The target is a thiol-disulfide isomerase and thioredoxin from Clostridium.

Target sequence: MVKLNSLQEIEEYIKSNDISFLYFGNETCGVCTALLPKIIEILKRYPNIKMAYIEIDDVKLAMERYSIFTIPVILLYVEGKETIREARFISVNDVEEKLKRISTIYK

Starting minibinder sequence: SLYEMLRRIAERSKNPRRGLEHYREFLEGVREADIALEREFGEGKITRRQLKALKPREVRRQAIQFLVAIALQ

Computed backbone of the complex, before any changes:
């Protein structure tokens, strides 16, 4: 699992991948640590989606840049454009359904 | 043609009014990318070979963003 440690690394990751899945969390956040392994398992089924983890306390500037007001937050970027934003009540099933629909465009 | 195909996809989508808005955004995105690339060519920042290669790549990028918007309706 790739960890990004600066705004520049996040921007470059989005730019260099067709589909970037960004997970914003905190290692002391119970919801974040409970959700993360479920997300990793889902993404094994979608190898064309490139996942990265951001520890928000290590990249506090990302809060303003990406409008991160709670954690965890999932952002999906497709061709450099924010396409999915999940926060608060994140449904693993809803996330995977959307990933499946997007993944078929890149067949 | 690609444009005709995308327009029909918009018209047949779950929300045709929103789909056609996404189609208009696709057309605008292509036009804006074309203008920007021609400017870079005229400024000598890219070669004619690069211009010919980049234009279809930008159309593809815009088409993908359109298809994603439709898929997430």
């Amino acid at each position: 699992m790739v960890k990004l440690n600066s705004l520049q690394e996040i921007e470059e990751y989005i730019k260099s991948n067709d589909i970037s899945f960004l997970y914003f969390g905190n290692e002391t956040c119970g919801v974040c640590t409970a959700l993360l392994p479920k997300i990793i398992e889902i993404l094994k089924r979608y190898p064309n989606i490139k996942m990265a983890y951001i520890e928000i306390d290590d990249v506090k500037l990302a809060m303003e840049r990406y409008s991160i007001f709670t954690i965890p937050v999932i952002l999906l970027y497709v061709e450099g454009k924010e396409t999915i934003r999940e926060a608060r009540f994140i449904s693993v099933n809803d996330v995977e359904e959307k990933l499946k629909r997007i993944s078929t465009i890149y067949k | 043609s690609l444009y005709e195909m995308l327009r029909r996809i918009a018209e047949r989508s779950k929300n045709p009014r929103r789909g056609l808005e996404h189609y208009r955004e696709f057309l605008e995105g292509v036009r804006e990318a074309d203008i920007a690339l021609e400017r870079e060519f005229g400024e000598g920042k890219i070669t004619r070979r690069q211009l010919k290669a980049l234009k279809p790549r930008e159309v593809r990028r815009q088409a993908i963003q359109f298809l994603v918007a439709i898929a997430l309706q």

Nothing here is measured experimentally: the structures and the effects on binding are all computed predictions.

## Mutant 1

What does R61->E/A71->G, in the binder's third helix, do to the starting design, the initial reference?

Result: The pair is predicted to be very harmful, and the binder cannot be placed reliably. In the reference, R61 forms a salt bridge with target E79 and hydrogen-bonds to its backbone, so glutamate would probably be repelled. A71 only grazes target R101 and I105, but glycine may also loosen the helix.

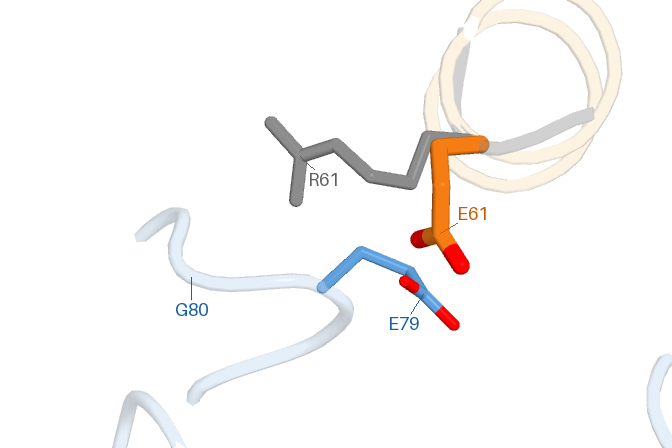
R61->E near target E79 and G80, overlaid on the reference pose, with the old side chain gray, the new one orange and target residues blue. Only one of the repeated predictions is pictured each time, with dashes for its possible hydrogen bonds; the discussion ignores those that don't recur across predictions.

## Mutant 2

How does the binder respond to H22->F/E32->R in its second helix?

Result: These edits are predicted to be harmless but bring no gain, so the reference stays. Neither position makes lasting contact with the target before or after, which may explain why even a charge reversal is tolerated.

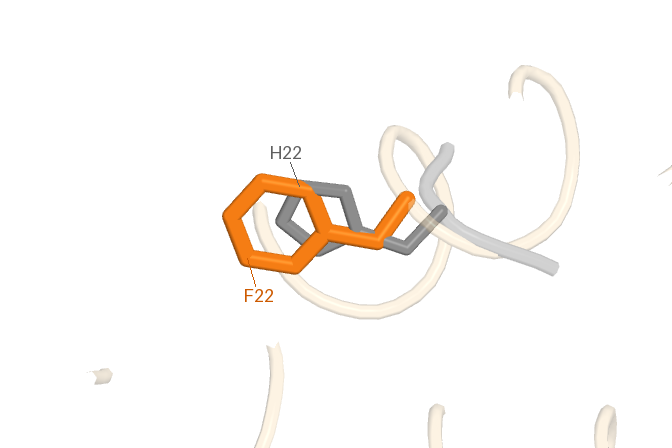
H22->F, with no target residue near enough to show.

## Mutant 3

What follows from R61->K/Q65->E in the third helix?

Result: The modelled interaction gets weaker. Lysine keeps the positive charge but loses arginine's hold on target E79. E65 gains a salt bridge with target K81, yet gives up glutamine's hydrogen bond to the E79 backbone. The new charge pair apparently cannot make up for these losses.

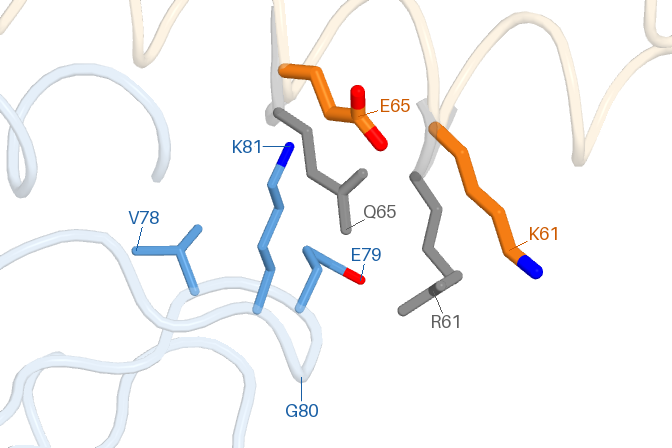
R61->K/Q65->E beside target V78, E79, G80 and K81.

## Mutant 4

What happens with R61->L/I64->L, about a helical turn apart?

Result: This mutant is predicted to be very harmful, with no dependable binding position. Leucine cannot supply the salt bridge or hydrogen bond that R61 makes with target E79. The second edit reshapes a side chain resting against target E79 and Y106, and either change could contribute.

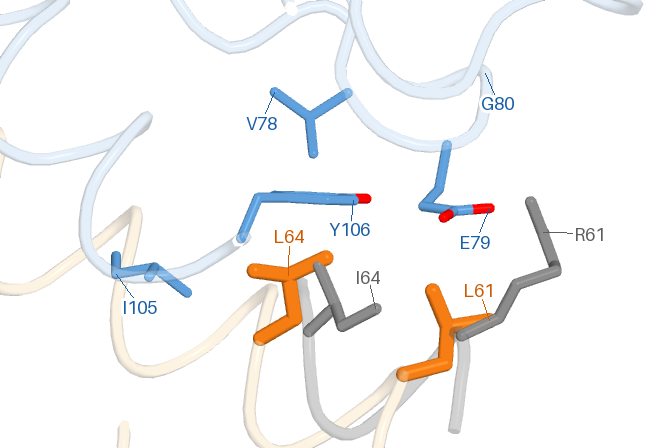
R61->L/I64->L with target V78, E79, G80, I105 and Y106.

## Mutant 5

How does Y23->F/V68->A, spanning the second and third helices, compare with the reference?

Result: The modelled interaction gets stronger, and this mutant becomes the reference. V68 sits against the target's V78, T83, I102 and I105, whereas alanine only brushes them, and binder L72 now also reaches target I84. A smaller side chain may let the helix settle better. Position 23 stays off the interface, but its share of the gain is unknown.

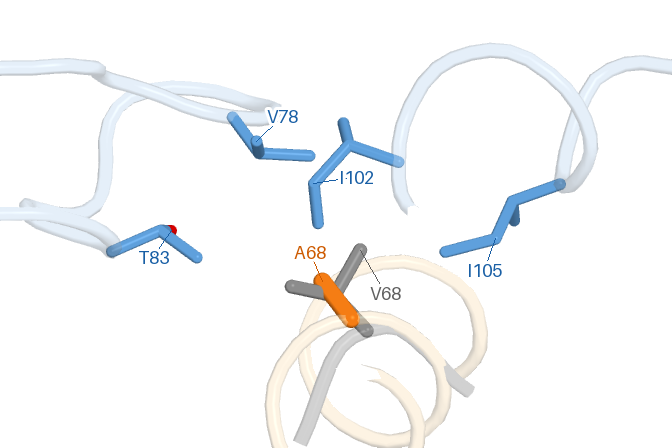
V68->A facing target V78, T83, I102 and I105.

## Mutant 6

What is the effect of K14->V/L67->K, in a binder loop and the third helix?

Result: The pair is predicted to be helpful and is carried into the reference. K14 lies near the target's positively charged R101, so neutral valine, which makes no lasting contact, plausibly relieves repulsion. K67 lies against target I105 as leucine does, presumably using the hydrocarbon part of its side chain.

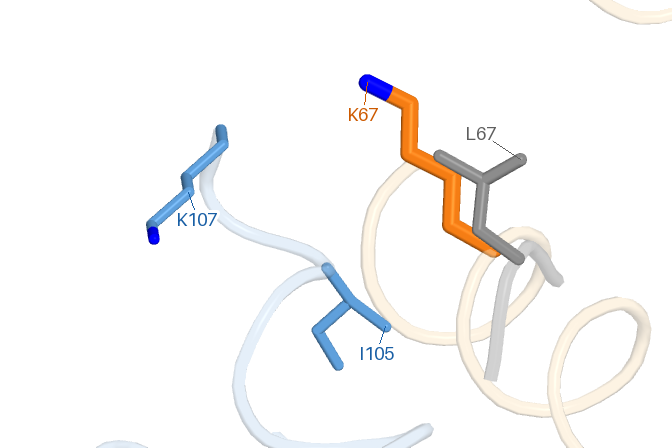
L67->K near target I105 and K107.

## Mutant 7

How does the third helix take Q65->I/A71->D?

Result: These edits are predicted to be very harmful, leaving the binder's placement uncertain. Q65 touches target E79 and K81 and hydrogen-bonds to the E79 backbone, which an isoleucine side chain cannot do. A71 now rests against target R101. Aspartate might seem a match for that arginine, but it is also a poor helix former.

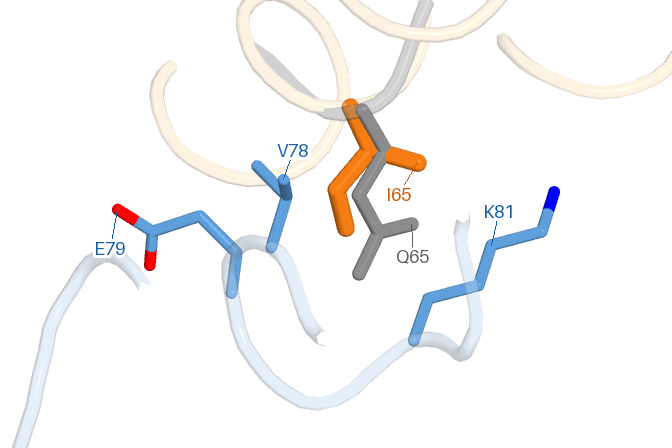
Q65->I overlaid on the reference pose, with target V78, E79 and K81.

## Mutant 8

What comes of placing lysines in the third helix with R61->K/I64->K?

Result: The modelled interaction gets much weaker. K61 still touches target E79 but lacks the hydrogen bond to its backbone. K64 keeps target E79 and Y106 while losing I105, and binder Q65 sits less closely against E79. Positive charge near this glutamate seems a poor substitute for hydrogen bonding and hydrophobic fit.

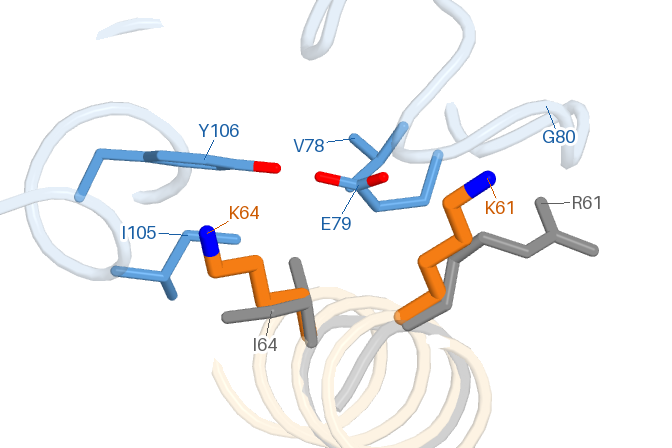
R61->K/I64->K among target V78, E79, G80, I105 and Y106.

## Mutant 9

Where does the hydrophobic pair I64->L/A68->I leave the design?

Result: It is predicted to be very harmful. L64 loses target I105. I68 adds target T83 and I102 to alanine's contact with V78, but binder A71 leaves target R101, and binder Q65 moves its hydrogen bond from the backbone of target E79 to that of V78. The extra bulk may be displacing the helix.

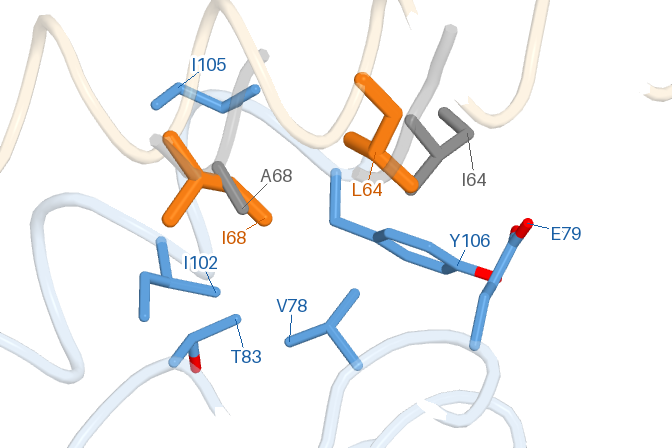
I64->L/A68->I with target V78, E79, T83, I102, I105 and Y106.

## Mutant 10

What do the larger side chains of Q65->R/A68->I do?

Result: A much weaker interaction is modelled. R65 preserves the hydrogen bond to the target E79 backbone, though it puts a positive charge beside target K81. I68 reaches target V78, I102 and I105, while binder I64, A71 and L72 lose target I105, R101 and T83, respectively. Again, more contact at 68 comes with less around it.

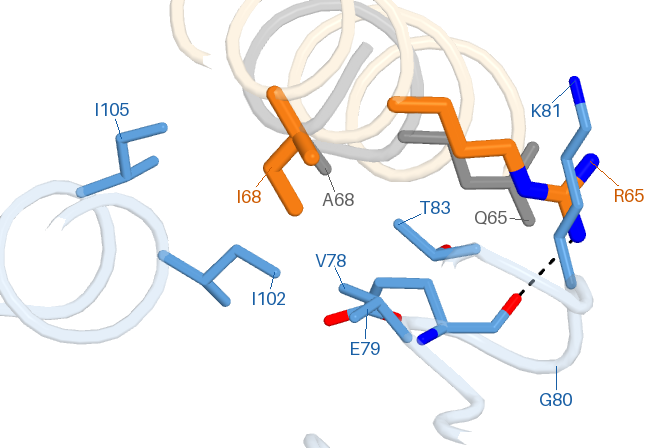
Q65->R/A68->I alongside target V78, E79, K81, T83, I102 and I105.

## Mutant 11

How does V14->P/Q62->H, in the loop and third helix, affect the binder?

Result: The edits are predicted to be helpful, and both join the reference. Neither position has a persistent target contact before or after, so contacts do not explain the gain. Proline might stiffen the loop, but that is conjecture.

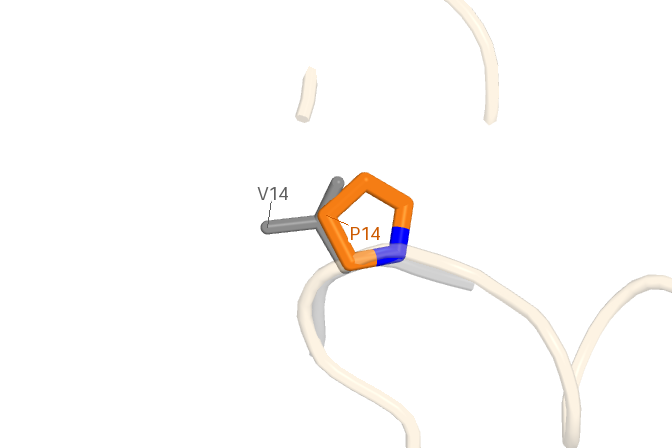
V14->P, with no target residue within drawing range.

## Mutant 12

What changes with I64->F/Q73->D, the latter at the binder's C-terminus?

Result: The modelled interaction becomes far weaker. I64 fits against target E79, I105 and Y106, but phenylalanine retains only E79, suggesting that its flat ring suits the spot poorly. D73 also loses the hydrogen bond that the Q73 backbone makes with target R101.

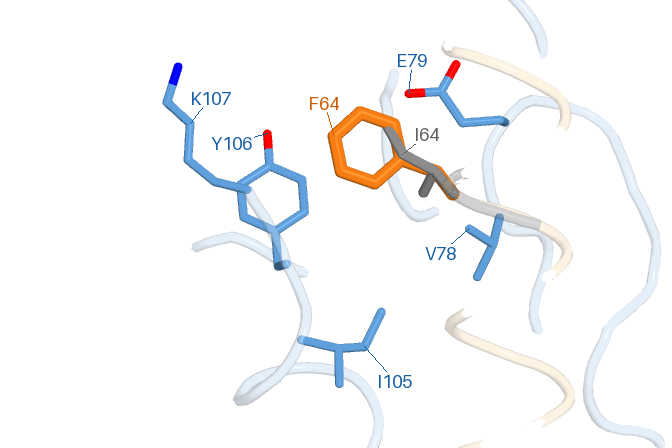
I64->F near target V78, E79, I105, Y106 and K107.

## Mutant 13

How does R60->I/I64->W fare in the third helix?

Result: This combination is predicted to be very harmful. I60 loses arginine's glancing contact with target E79 and Y106. W64 touches the same target residues as isoleucine, so the contacts hardly account for so large a drop. The bulky ring may fit them less comfortably.

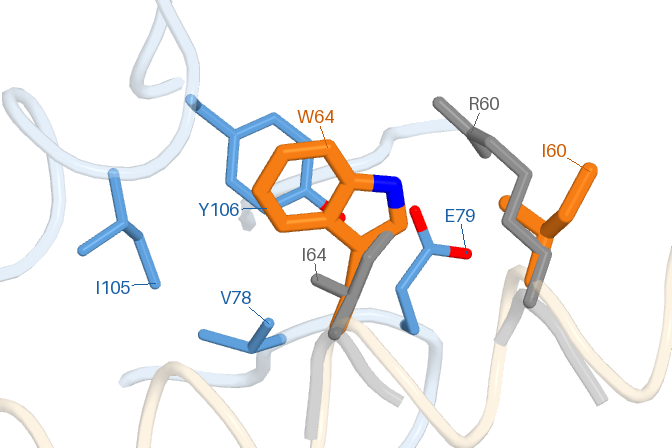
R60->I/I64->W beside target V78, E79, I105 and Y106.

## Mutant 14

What about R61->G/I64->W, which shrinks one side chain and enlarges another?

Result: The modelled interaction gets much weaker. G61 only skims target E79 and K81, without the hydrogen bond. W64 additionally reaches target V78, and binder E58 and H62 form a salt bridge and a hydrogen bond, respectively, with target K81. However, binder Q65 loses its hydrogen bond to target E79, A68 leaves target V78, and A71 leaves target R101. The helix seems to shift into a poorer position.

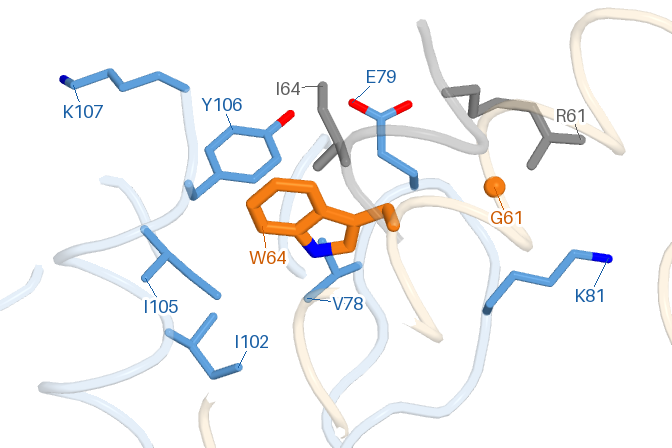
R61->G/I64->W amid target V78, E79, K81, I102, I105 and Y106.

## Mutant 15

What is expected from Q65->D/A68->Y in the third helix?

Result: The pair is predicted to be very harmful, and no trustworthy complex emerges. Aspartate's side chain cannot donate glutamine's hydrogen bond to the target E79 backbone. Tyrosine probably needs more room than alanine occupies beside target V78.

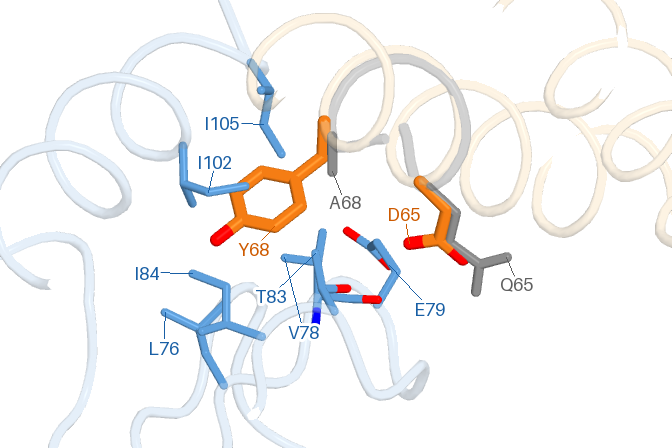
Q65->D/A68->Y overlaid on the reference pose, with target V78, E79, T83, I102 and I105.

## Mutant 16

How does A68->V/Q73->Y, which restores the starting valine, compare?

Result: The modelled interaction is much weaker. Y73 keeps its backbone hydrogen bond to target R101. V68 regains target T83, I102 and I105, but binder I64, A71 and L72 lose target I105, R101 and I84, respectively. This mirrors mutant 5 and suggests that even valine is too bulky, although tyrosine may share the blame.

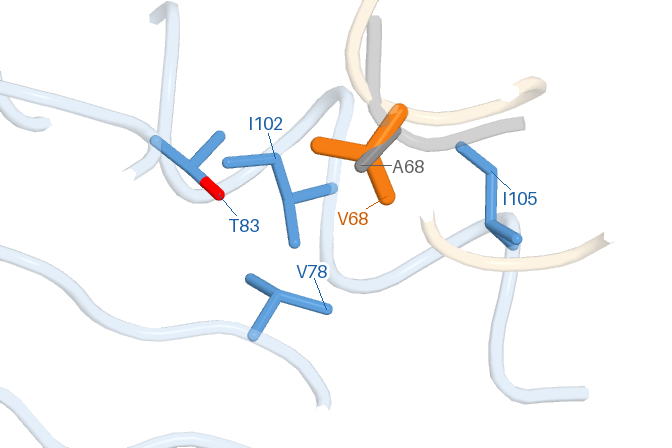
A68->V facing target V78, T83, I102 and I105.

## Mutant 17

What happens when the same positions take A68->W/Q73->Y?

Result: These edits are predicted to be very harmful, and the binding arrangement is unresolved. Y73 is compatible with a well-defined complex in mutant 16, so the lost placement points toward tryptophan, which likely crowds the surface around target V78.

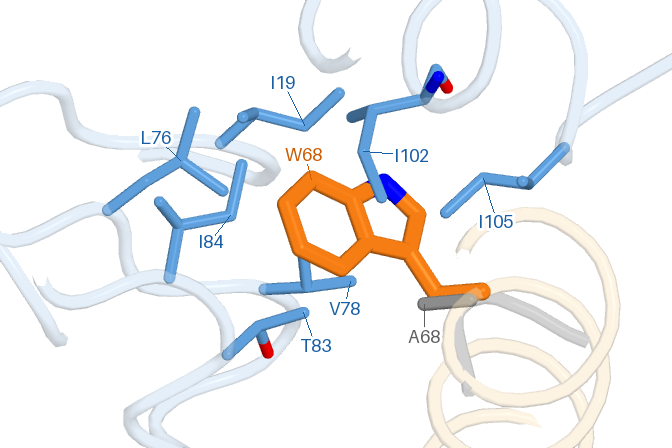
A68->W overlaid on the reference pose, with target L76, V78, T83, I84, I102 and I105.

## Mutant 18

How does the design respond to R61->I/A68->Y in the third helix?

Result: A very harmful effect is predicted, with no credible placement on the target. Isoleucine cannot reproduce R61's hydrogen bond to the target E79 backbone, and tyrosine again brings a large ring next to target V78. Either could be enough to dislodge the helix.

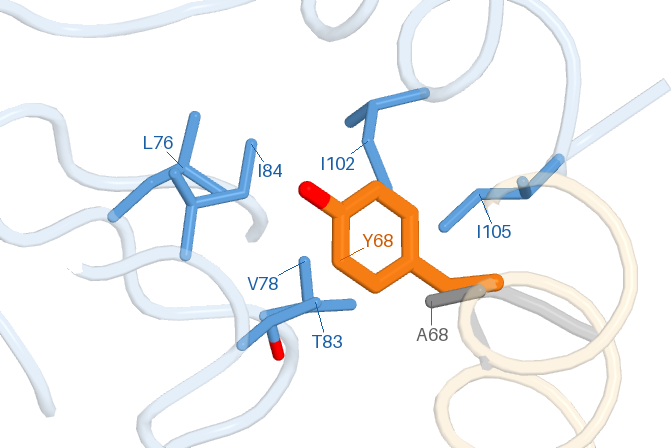
A68->Y overlaid on the reference pose, near target L76, V78, T83, I84, I102 and I105.

## Mutant 19

What does A71->E/L72->M do at the end of the third helix?

Result: The modelled interaction gets far weaker. E71 trades alanine's close fit against target R101 for a backbone hydrogen bond, and no salt bridge appears. M72 keeps target I84, K98 and I102 but exchanges T83 for R101. Flexible methionine may fill this spot less snugly than leucine, though the edits cannot be judged separately.

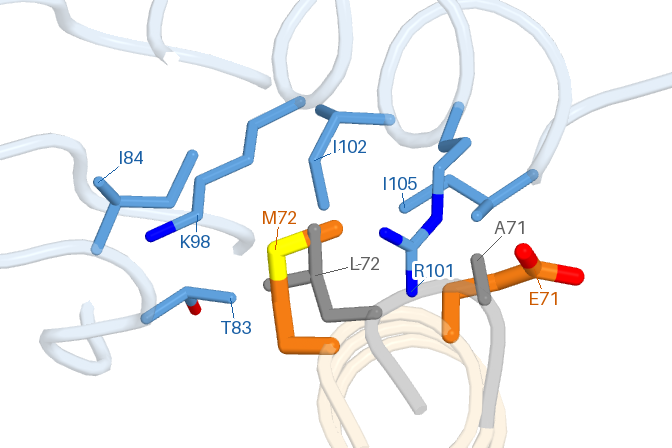
A71->E/L72->M with target T83, I84, K98, R101, I102 and I105.

## What the target favors

The best design is mutant 11, which differs from the start by K14->P/Y23->F/Q62->H/L67->K/V68->A. Its modelled interaction is much stronger than the starting design's, and its interface is predicted with confidence.

Final sequence: SLYEMLRRIAERSPNPRRGLEHFREFLEGVREADIALEREFGEGKITRRQLKALKPREVRRHAIQFKAAIALQ

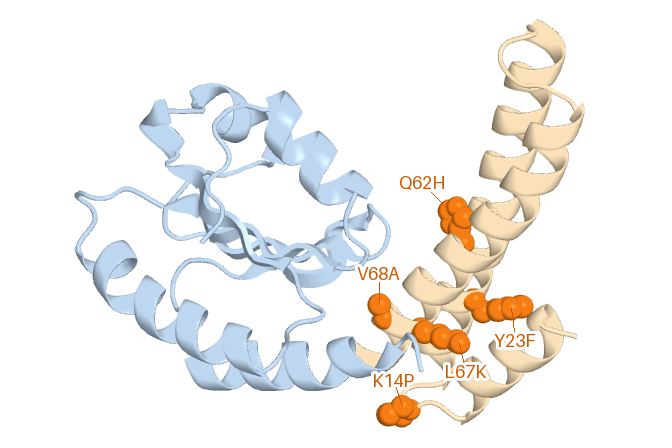
The final complex, with the target pale blue, the binder pale orange and side chains that differ from the start as orange spheres.

The binder's third helix carries the interface. The predictions favor arginine at 61 and glutamine at 65, both hydrogen-bonding to the backbone of target E79, with Q65 also against target K81. They favor branched hydrophobic side chains at 64 and 72: isoleucine against target E79, I105 and Y106, and leucine against target T83, I84, K98 and I102. Small alanines appear best at 68, beside target V78, and at 71, beside target R101, which also hydrogen-bonds to the backbone of binder Q73. A neutral residue at 14 may avoid repelling that same target arginine.

The predictions argue against bulk at 68, aromatic rings or even leucine at 64, replacing R61 even with lysine, and acidic residues at 65 or 71. Because the edits come in pairs, these preferences are inferences from recurring patterns. The broadest is that a new contact or salt bridge is not predicted to pay off when it costs the helix its existing fit.